The target was the bacterial ribonuclease VapC1.

Target sequence: MLDTNIFSYLLKGSHGIDEKLRDSLKAGNNIVINPITYYEIKRGLIAIGATKKLEVFNEFCELFEIGKLTTEILDKSAEIYAGLRNKGKTIEDADVFIMAFSICNDYLLVTNNIKHFSDIEELDVENWV

Starting binder: DKMKELIELARKNEGEMEKFLARINNEEFTSEVEKIFSILESDEDSPEEKFQRALKLLYQIFKEFDGDAFLEAMRFLLKLLKEFRKEIEQ

Folding the sequences together gives this model.
């Protein structure tokens, strides 16, 4: 699951916003690190003792705010899980939390794995590449 | 203007990066870094699009490469992107 982009962008009611205004909003300080992906990367680096790579990761993360995993996000995660389960989808907890984080904060989720997340109408997803 | 200043910032730092690339002597890493500078120096994208595209490539480099020399080069690129972002915000 390290293919999911660690970044989430603040998405304001974007319909009807012209391209120049949208570009200005994207340039603002509204880039937020996804806390679940942050955890997944950090636990992997710690587990293999990659001390120098962890230092670079920490420096990378210092450029941004790290998002918070709140009770509201957990409640939304439960709703997403139940909905996907009722559709017969196989679901990992990390993916459910990532989707809920993005939806609750109205963030654009940027990922290399669009098909993995595309079944959720509430979720705005963009391809990493 | 602001775009011209950002391009000049990228050009200045490209020369400094060449020292890292020569020591590393890795064609795949060099190719990825050149893509980052090509994005930053381009006239085609807004400064914000350049930052986002360059950041995405740097994250891919972080995932694909490891080792002291690569990590030092990545730290240089992180500092450059921090400066680039700061100029956008001014």
């Amino acid at each position: 699951m390290l293919d999911t982009n660690i970044f989430s962008y603040l998405l304001k009611g974007s319909h009807g916003i012209d391209e120049k205004l949208r570009d200005s909003l994207k340039a603002g300080n509204n880039i937020v690190i996804n806390p679940i992906t942050y955890y997944e990367i950090k636990r992997g680096l710690i587990a293999i003792g990659a001390t120098k790579k962890l230092e670079v990761f920490n420096e990378f993360c210092e450029l941004f705010e790290i998002g918070k995993l709140t009770t509201e996000i957990l409640d939304k995660s439960a709703e997403i899980y139940a909905g996907l389960r009722n559709k017969g989808k196989t679901i990992e907890d990390a993916d459910v939390f990532i989707m809920a984080f993005s939806i609750c904060n109205d963030y654009l989720l940027v990922t290399n794995n669009i098909k993995h997340f595309s079944d959720i109408e509430e979720l705005d997803v963009e391809n990493w590449v | 203007d602001k775009m011209k200043e950002l391009i000049e910032l990228a050009r200045k730092n490209e020369g400094e990066m060449e020292k890292f690339l020569a020591r590393i002597n890795n064609e795949e890493f060099t190719s990825e870094v050149e893509k980052i500078f090509s994005i930053l120096e381009s006239d085609e994208d807004s400064p914000e699009e350049k930052f986002q595209r360059a950041l995405k490539l740097l994250y891919q480099i972080f995932k694909e490469f490891d080792g002291d020399a690569f990590l030092e080069a990545m730290r240089f690129l992180l500092k450059l992107l921090k400066e680039f972002r700061k100029e956008i915000e001014q």

Every structure and binding effect described here was predicted by computation, not measured.

## Round 1

The edits R53F, L55F and K63F all fell in the binder's fourth helix. Arg53 had no steady partner, Leu55 lay against target Phe7, Phe60 and Phe64, and Lys63 formed a salt bridge with target Asp3. The modelled interface deteriorated. The binder shifted, and Phe63 met target Thr4 and Ile41, but other nonpolar contacts were lost, perhaps outweighing that gain.

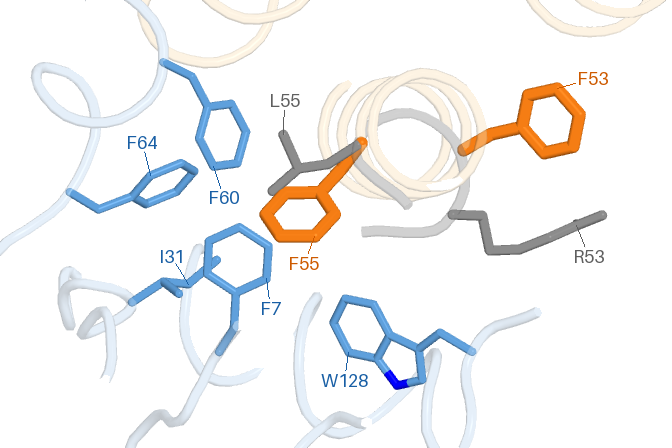
L55F and R53F near target Phe7, Phe60 and Phe64, with old side chains gray, new ones orange and target residues blue. Here and below, any dashes link polar atoms that lie close in one sampled model; the text follows the consensus of the predictions, so the two can differ.

## Round 2

Q52Y, F62Q and K63I were made on the starting design. Gln52 had grazed target Tyr9, and Lys63 had paired with target Asp3. Phe62 had nestled among target Lys53, Val56 and Phe57, its backbone hydrogen-bonded to that lysine. The predicted effect was strongly negative, with no reliable placement of the binder. Polar glutamine may have been a poor substitute for the ring at 62.

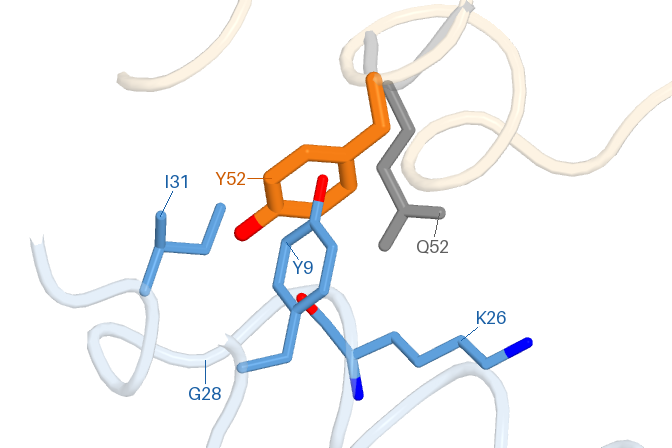
Q52Y, overlaid on the earlier pose, near target Tyr9 and Ile31.

## Round 3

L55F, R75M and L78N spanned the fourth and fifth helices. Both leucines had touched target Phe60, while Arg75 bridged target Glu55 and Glu59. The variant came out far behind in the prediction and had no dependable pose. Removing a charge partner and placing an amide beside an aromatic ring could both have contributed.

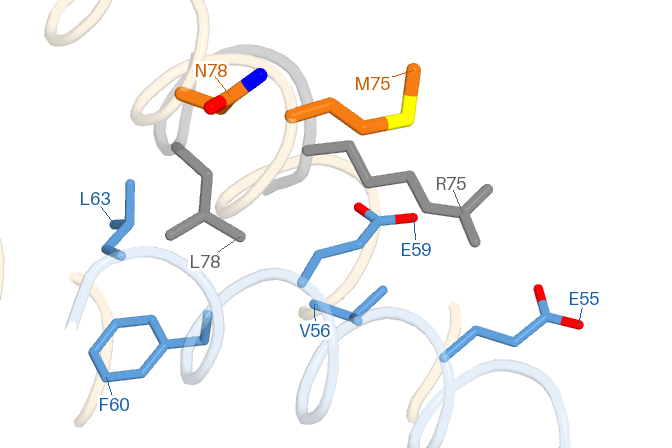
L78N and R75M, overlaid on the earlier pose, near target Glu55, Glu59 and Phe60.

## Round 4

F62Q, L71V and K82F came next. Phe62 and Leu71 had shared target Lys53 and Val56, and Lys82 had rested on target Leu63. Predicted affinity decreased sharply. The binding mode became uncertain, and a second such result with Gln62 added to the suspicion that this position needed its ring.

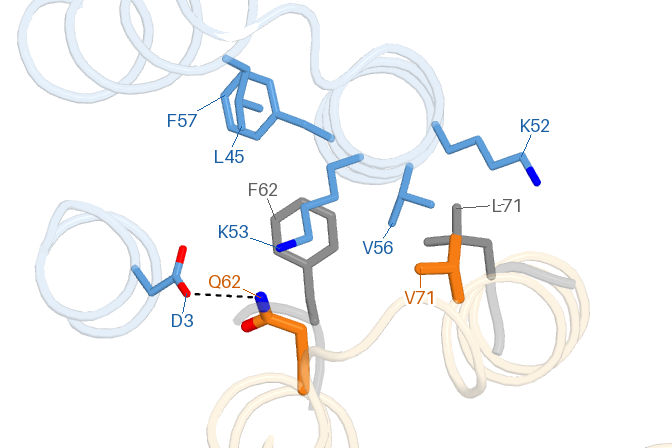
F62Q and L71V near target Lys53, Val56 and Phe57.

## Round 5

F65L, D68E and L71M altered the loop between the two helices and the start of the fifth. Phe65's backbone had hydrogen-bonded to target Lys53, Asp68 had paired with target Lys52, and Leu71 had touched both. This variant was expected to be a much weaker binder. No convincing complex emerged, hinting that even conservative edits could together upset this turn.

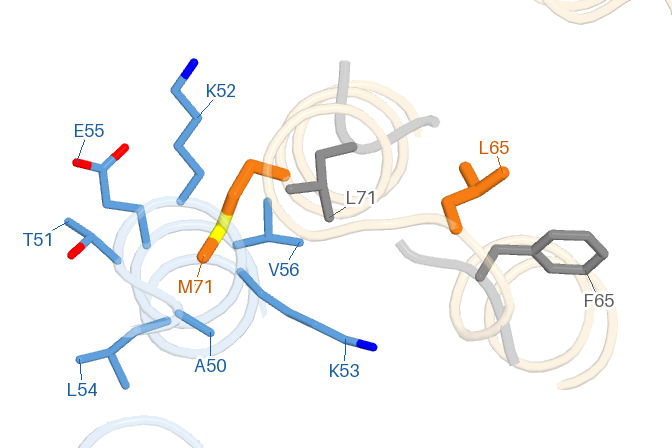
L71M and F65L, overlaid on the earlier pose, near target Lys52, Lys53 and Val56.

## Round 6

K56D, Q60H and E89Q replaced Lys56, which leaned on target Trp128, and two residues that only brushed the target. The predicted effect was roughly neutral, so the starting design remained the running best. In a shifted pose, Asp56 met target Leu21 and Ile31, and His60 hydrogen-bonded to the backbone of target Leu10. Losses, including the bridge to target Asp3, may have offset these gains.

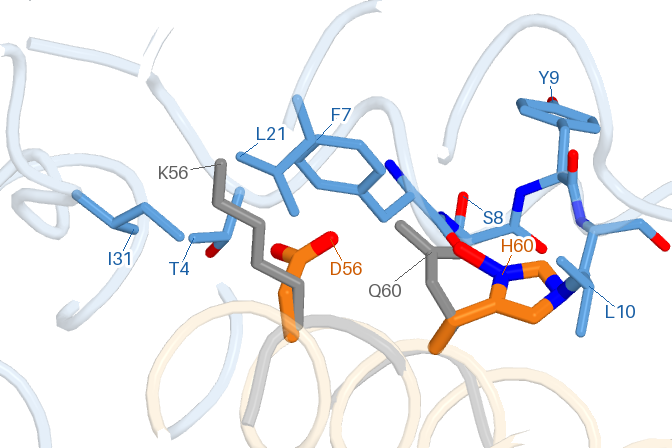
K56D and Q60H near target Leu10, Leu21 and Ile31, with the old binder overlaid on the new pose.

## Round 7

F62L, D66L and K82M changed two residues touching target Lys53 and one touching target Leu63. The modelled interface deteriorated severely, leaving no trustworthy pose. Leucine kept position 62 nonpolar, so ring shape may have mattered, although the lost charges at 66 and 82 could also have been responsible.

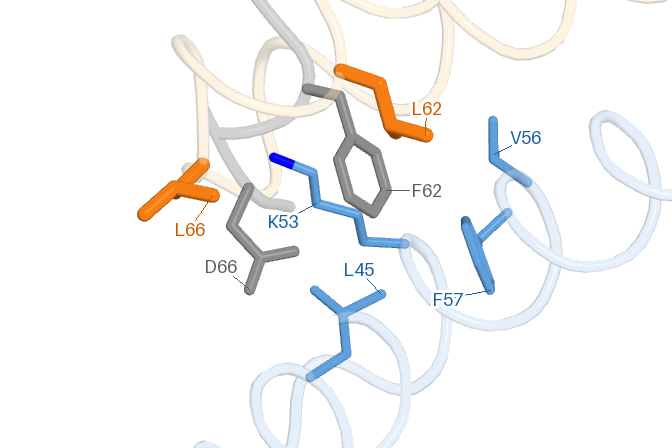
F62L and D66L near target Lys53, Val56 and Phe57.

## Round 8

Of the residues changed by E48W, D68Q and I88R, only Asp68 had a steady partner, target Lys52. Predicted affinity decreased greatly, and the binder could not be placed with confidence. Losing that salt bridge was one possible cause, but the contacts did not settle the matter.

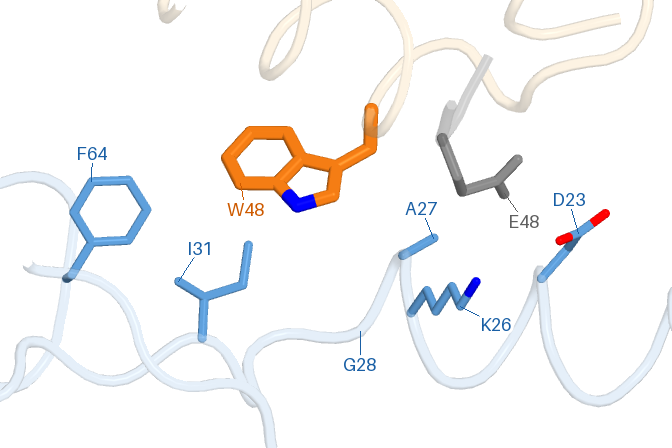
E48W, overlaid on the earlier pose, near target Lys26, Ala27 and Phe64.

## Round 9

Q52H, L71D and R75S replaced the glutamine grazing target Tyr9, the leucine against target Lys52, Lys53 and Val56, and the arginine bridging target Glu55 and Glu59. The variant came out about level in the prediction and was not kept. His52, Asp71 and Ser75 hydrogen-bonded to target Tyr9, the Lys53 backbone and Glu59, respectively. These polar contacts apparently made up for what was removed.

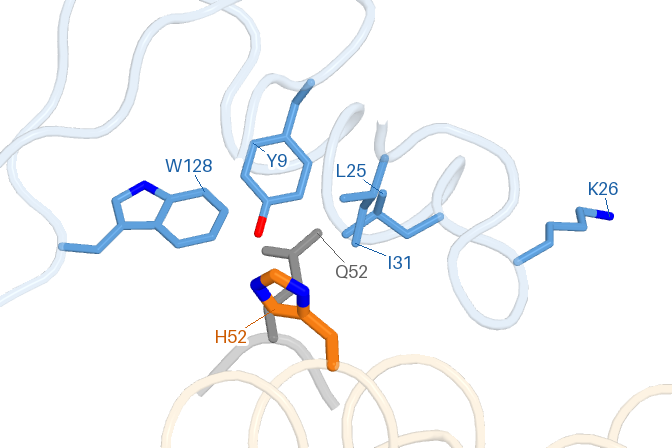
Q52H near target Tyr9 and Leu25.

## Round 10

E49M, L55F and K56Y lay along the fourth helix. Glu49 had no steady partner, Leu55 touched target Phe7, Phe60 and Phe64, and Lys56 touched target Trp128. The modelled interface improved, and this became the running best. The binder shifted, setting Met49 against target Leu25 and Lys26, Phe55 against target Phe60, Leu63 and Phe64, and Tyr56 against target Leu21 and Ile31. Broader hydrophobic coverage probably helped, though Phe55 had also appeared in two variants that fell behind.

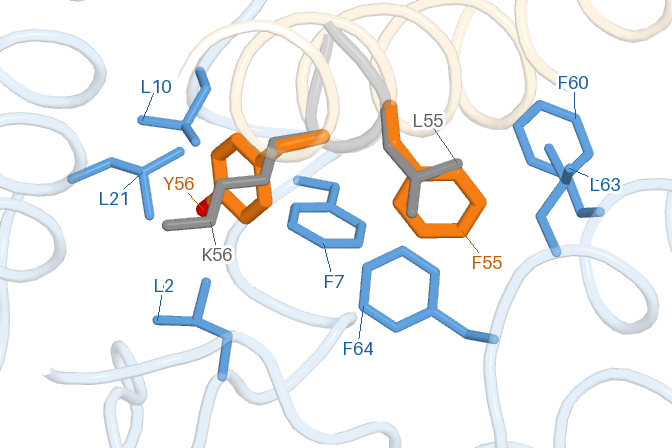
K56Y and L55F near target Leu21, Phe60 and Phe64, with the old binder overlaid on the new pose.

## Round 11

Q60F, F65Y and D66F were added to the new running best. Gln60 had touched target Leu11, while Asp66 and, faintly, Phe65 had touched target Lys53. A much weaker binder was expected, and no credible pose remained. As in round 7, a nonpolar residue at 66 may have suited the neighboring target lysine poorly.

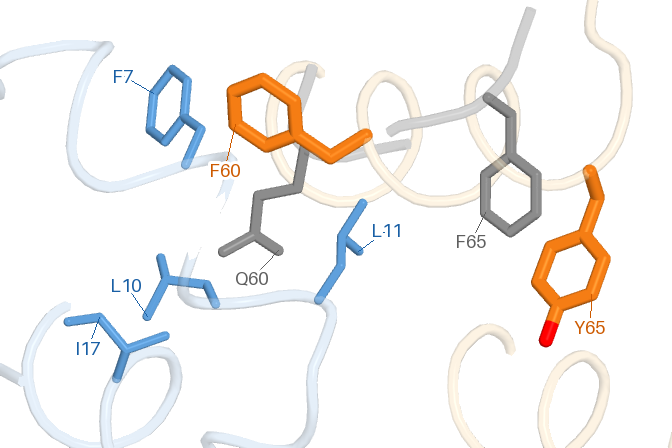
Q60F and F65Y, overlaid on the earlier pose, with target Leu10, Leu11 and Ile17.

## Round 12

R53F, Y59W and Q60K returned to the fourth helix. Arg53 had paired with target Asp18 but sat close to the like charge of target Arg22. Tyr59 had touched target Phe7, Phe57 and Phe60, and Gln60 target Leu11. Predicted affinity increased, and all three edits were carried forward.

Phe53 now covered target Asp18, Leu21, Arg22 and Leu25, Lys60 took over the Asp18 bridge, and the larger Trp59 reached target Ile41. The set likely relieved repulsion while adding packing. In round 1, in a different pose, Phe53 had found no steady partner.

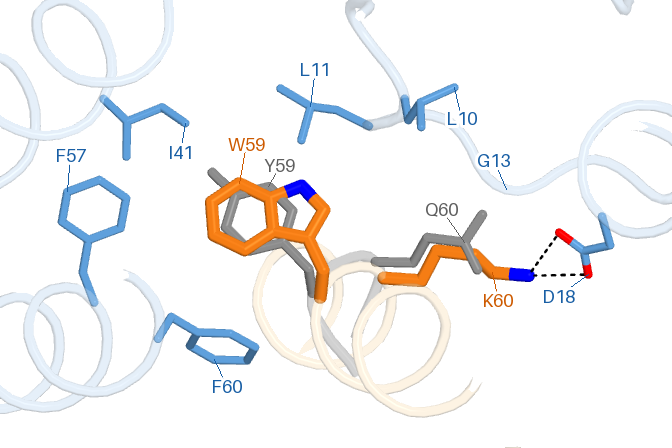
Y59W and Q60K near target Asp18, Ile41, Phe57 and Phe60.

## Round 13

D1S, K63F and M74I changed a terminal residue away from the interface, a lysine against target Leu11, and a methionine skimming target Val56. The predicted effect was positive, giving a new running best. Phe63 settled on target Leu10 and Ile41, Ile74 reached target Phe60, and Asp66 gained a bridge to target Lys53. Unlike in round 1, Lys63 had no salt bridge to lose, which may have favored the nonpolar replacement.

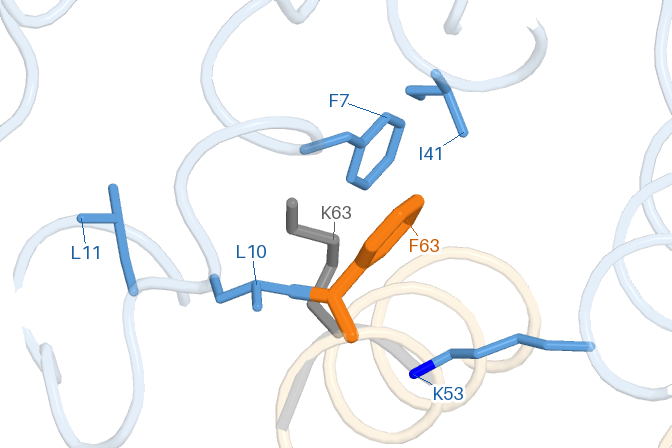
K63F near target Leu10, Leu11 and Ile41.

## Round 14

Y56L, D68N and R75K followed. Tyr56 had lain on target Leu21 and hydrogen-bonded to target Asp18, Asp68 had grazed target Lys52, and Arg75 had bridged target Glu55 and Glu59. The variant finished far behind in the prediction. Leu56 met target Phe7, Ile31 and Trp128 instead, and Lys75 retained only target Val56. The lost polar contacts plausibly contributed.

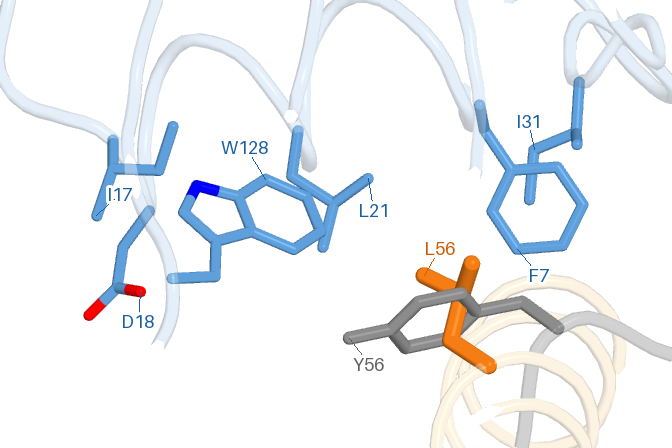
Y56L near target Phe7, Asp18, Leu21 and Ile31.

## Round 15

Y56L, L58V and E64Y replaced the tyrosine bonded to target Asp18, a leucine on target Phe60 and a glutamate against target Lys12. The modelled interface deteriorated markedly. Val58 kept its partner, but Leu56 touched only target Ile31, and Tyr64 just brushed target Leu11. Two large setbacks with Leu56 suggested that tyrosine's ring and hydroxyl mattered, though neither round isolated the edit.

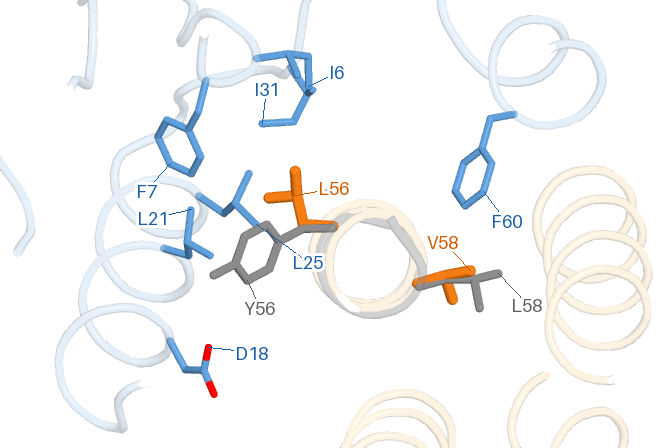
Y56L and L58V near target Asp18, Leu21, Ile31 and Phe60.

## Round 16

D45E, F63Y and L78F each enlarged a side chain. Asp45, in a loop, had bridged target Arg22 and Lys26. Phe63 had touched target Leu10 and Ile41, and Leu78 target Glu59 and Phe60. The predicted effect was strongly negative. Phe78 added target Leu63, but Glu45 kept only the Arg22 bridge, and Tyr63 traded its nonpolar partners for target Thr4. Its hydroxyl may have suited the hydrophobic patch poorly.

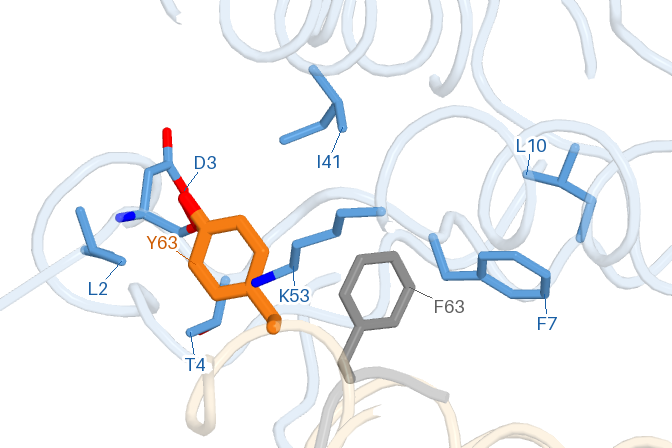
F63Y near target Thr4, Leu10 and Ile41.

## What the target wants

The best design came from round 13 and was expected to be a much stronger binder than the start, with a confidently modelled interface. It carried D1S, E49M, R53F, L55F, K56Y, Y59W, Q60K, K63F and M74I.

Final binder: SKMKELIELARKNEGEMEKFLARINNEEFTSEVEKIFSILESDEDSPEMKFQFAFYLLWKIFFEFDGDAFLEAIRFLLKLLKEFRKEIEQ

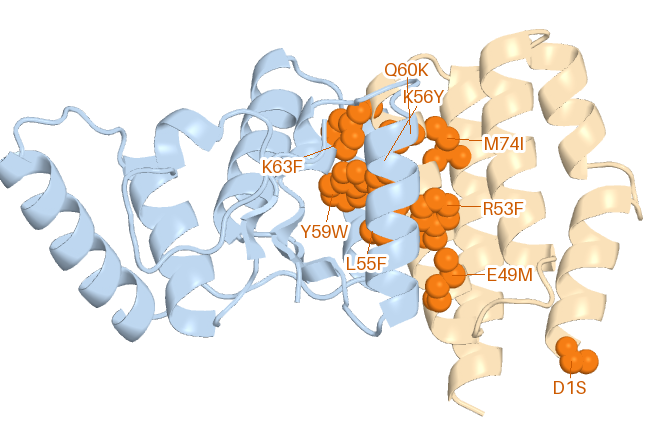
The final complex, with the target pale blue, the binder pale orange and changed side chains as orange spheres.

The predictions favored an aromatic face on the binder's fourth helix, although edits always came in sets and individual credit remained uncertain. Phe55, Trp59, Phe62 and Phe63 covered the target's hydrophobic surface around Ile41, Phe57, Phe60 and Phe64, supported by binder Leu58, Ile74 and Leu78. Binder Met49, Phe53 and Tyr56 extended this coverage to target Leu21 and Leu25.

Around that core, the predictions favored complementary polar groups: binder Asp45 for target Arg22 and Lys26, Tyr56 and Lys60 for target Asp18, Asp66 for target Lys53, and Arg75 for target Glu55 and Glu59. Binder positions 71 and 75 also tolerated small polar residues in one combination.

The predictions disfavored sets that removed the ring at binder position 62, put leucine at 56, made 66 nonpolar, replaced Asp68 or added a hydroxyl at 63. A positive charge at binder position 53, beside target Arg22, also appeared best avoided.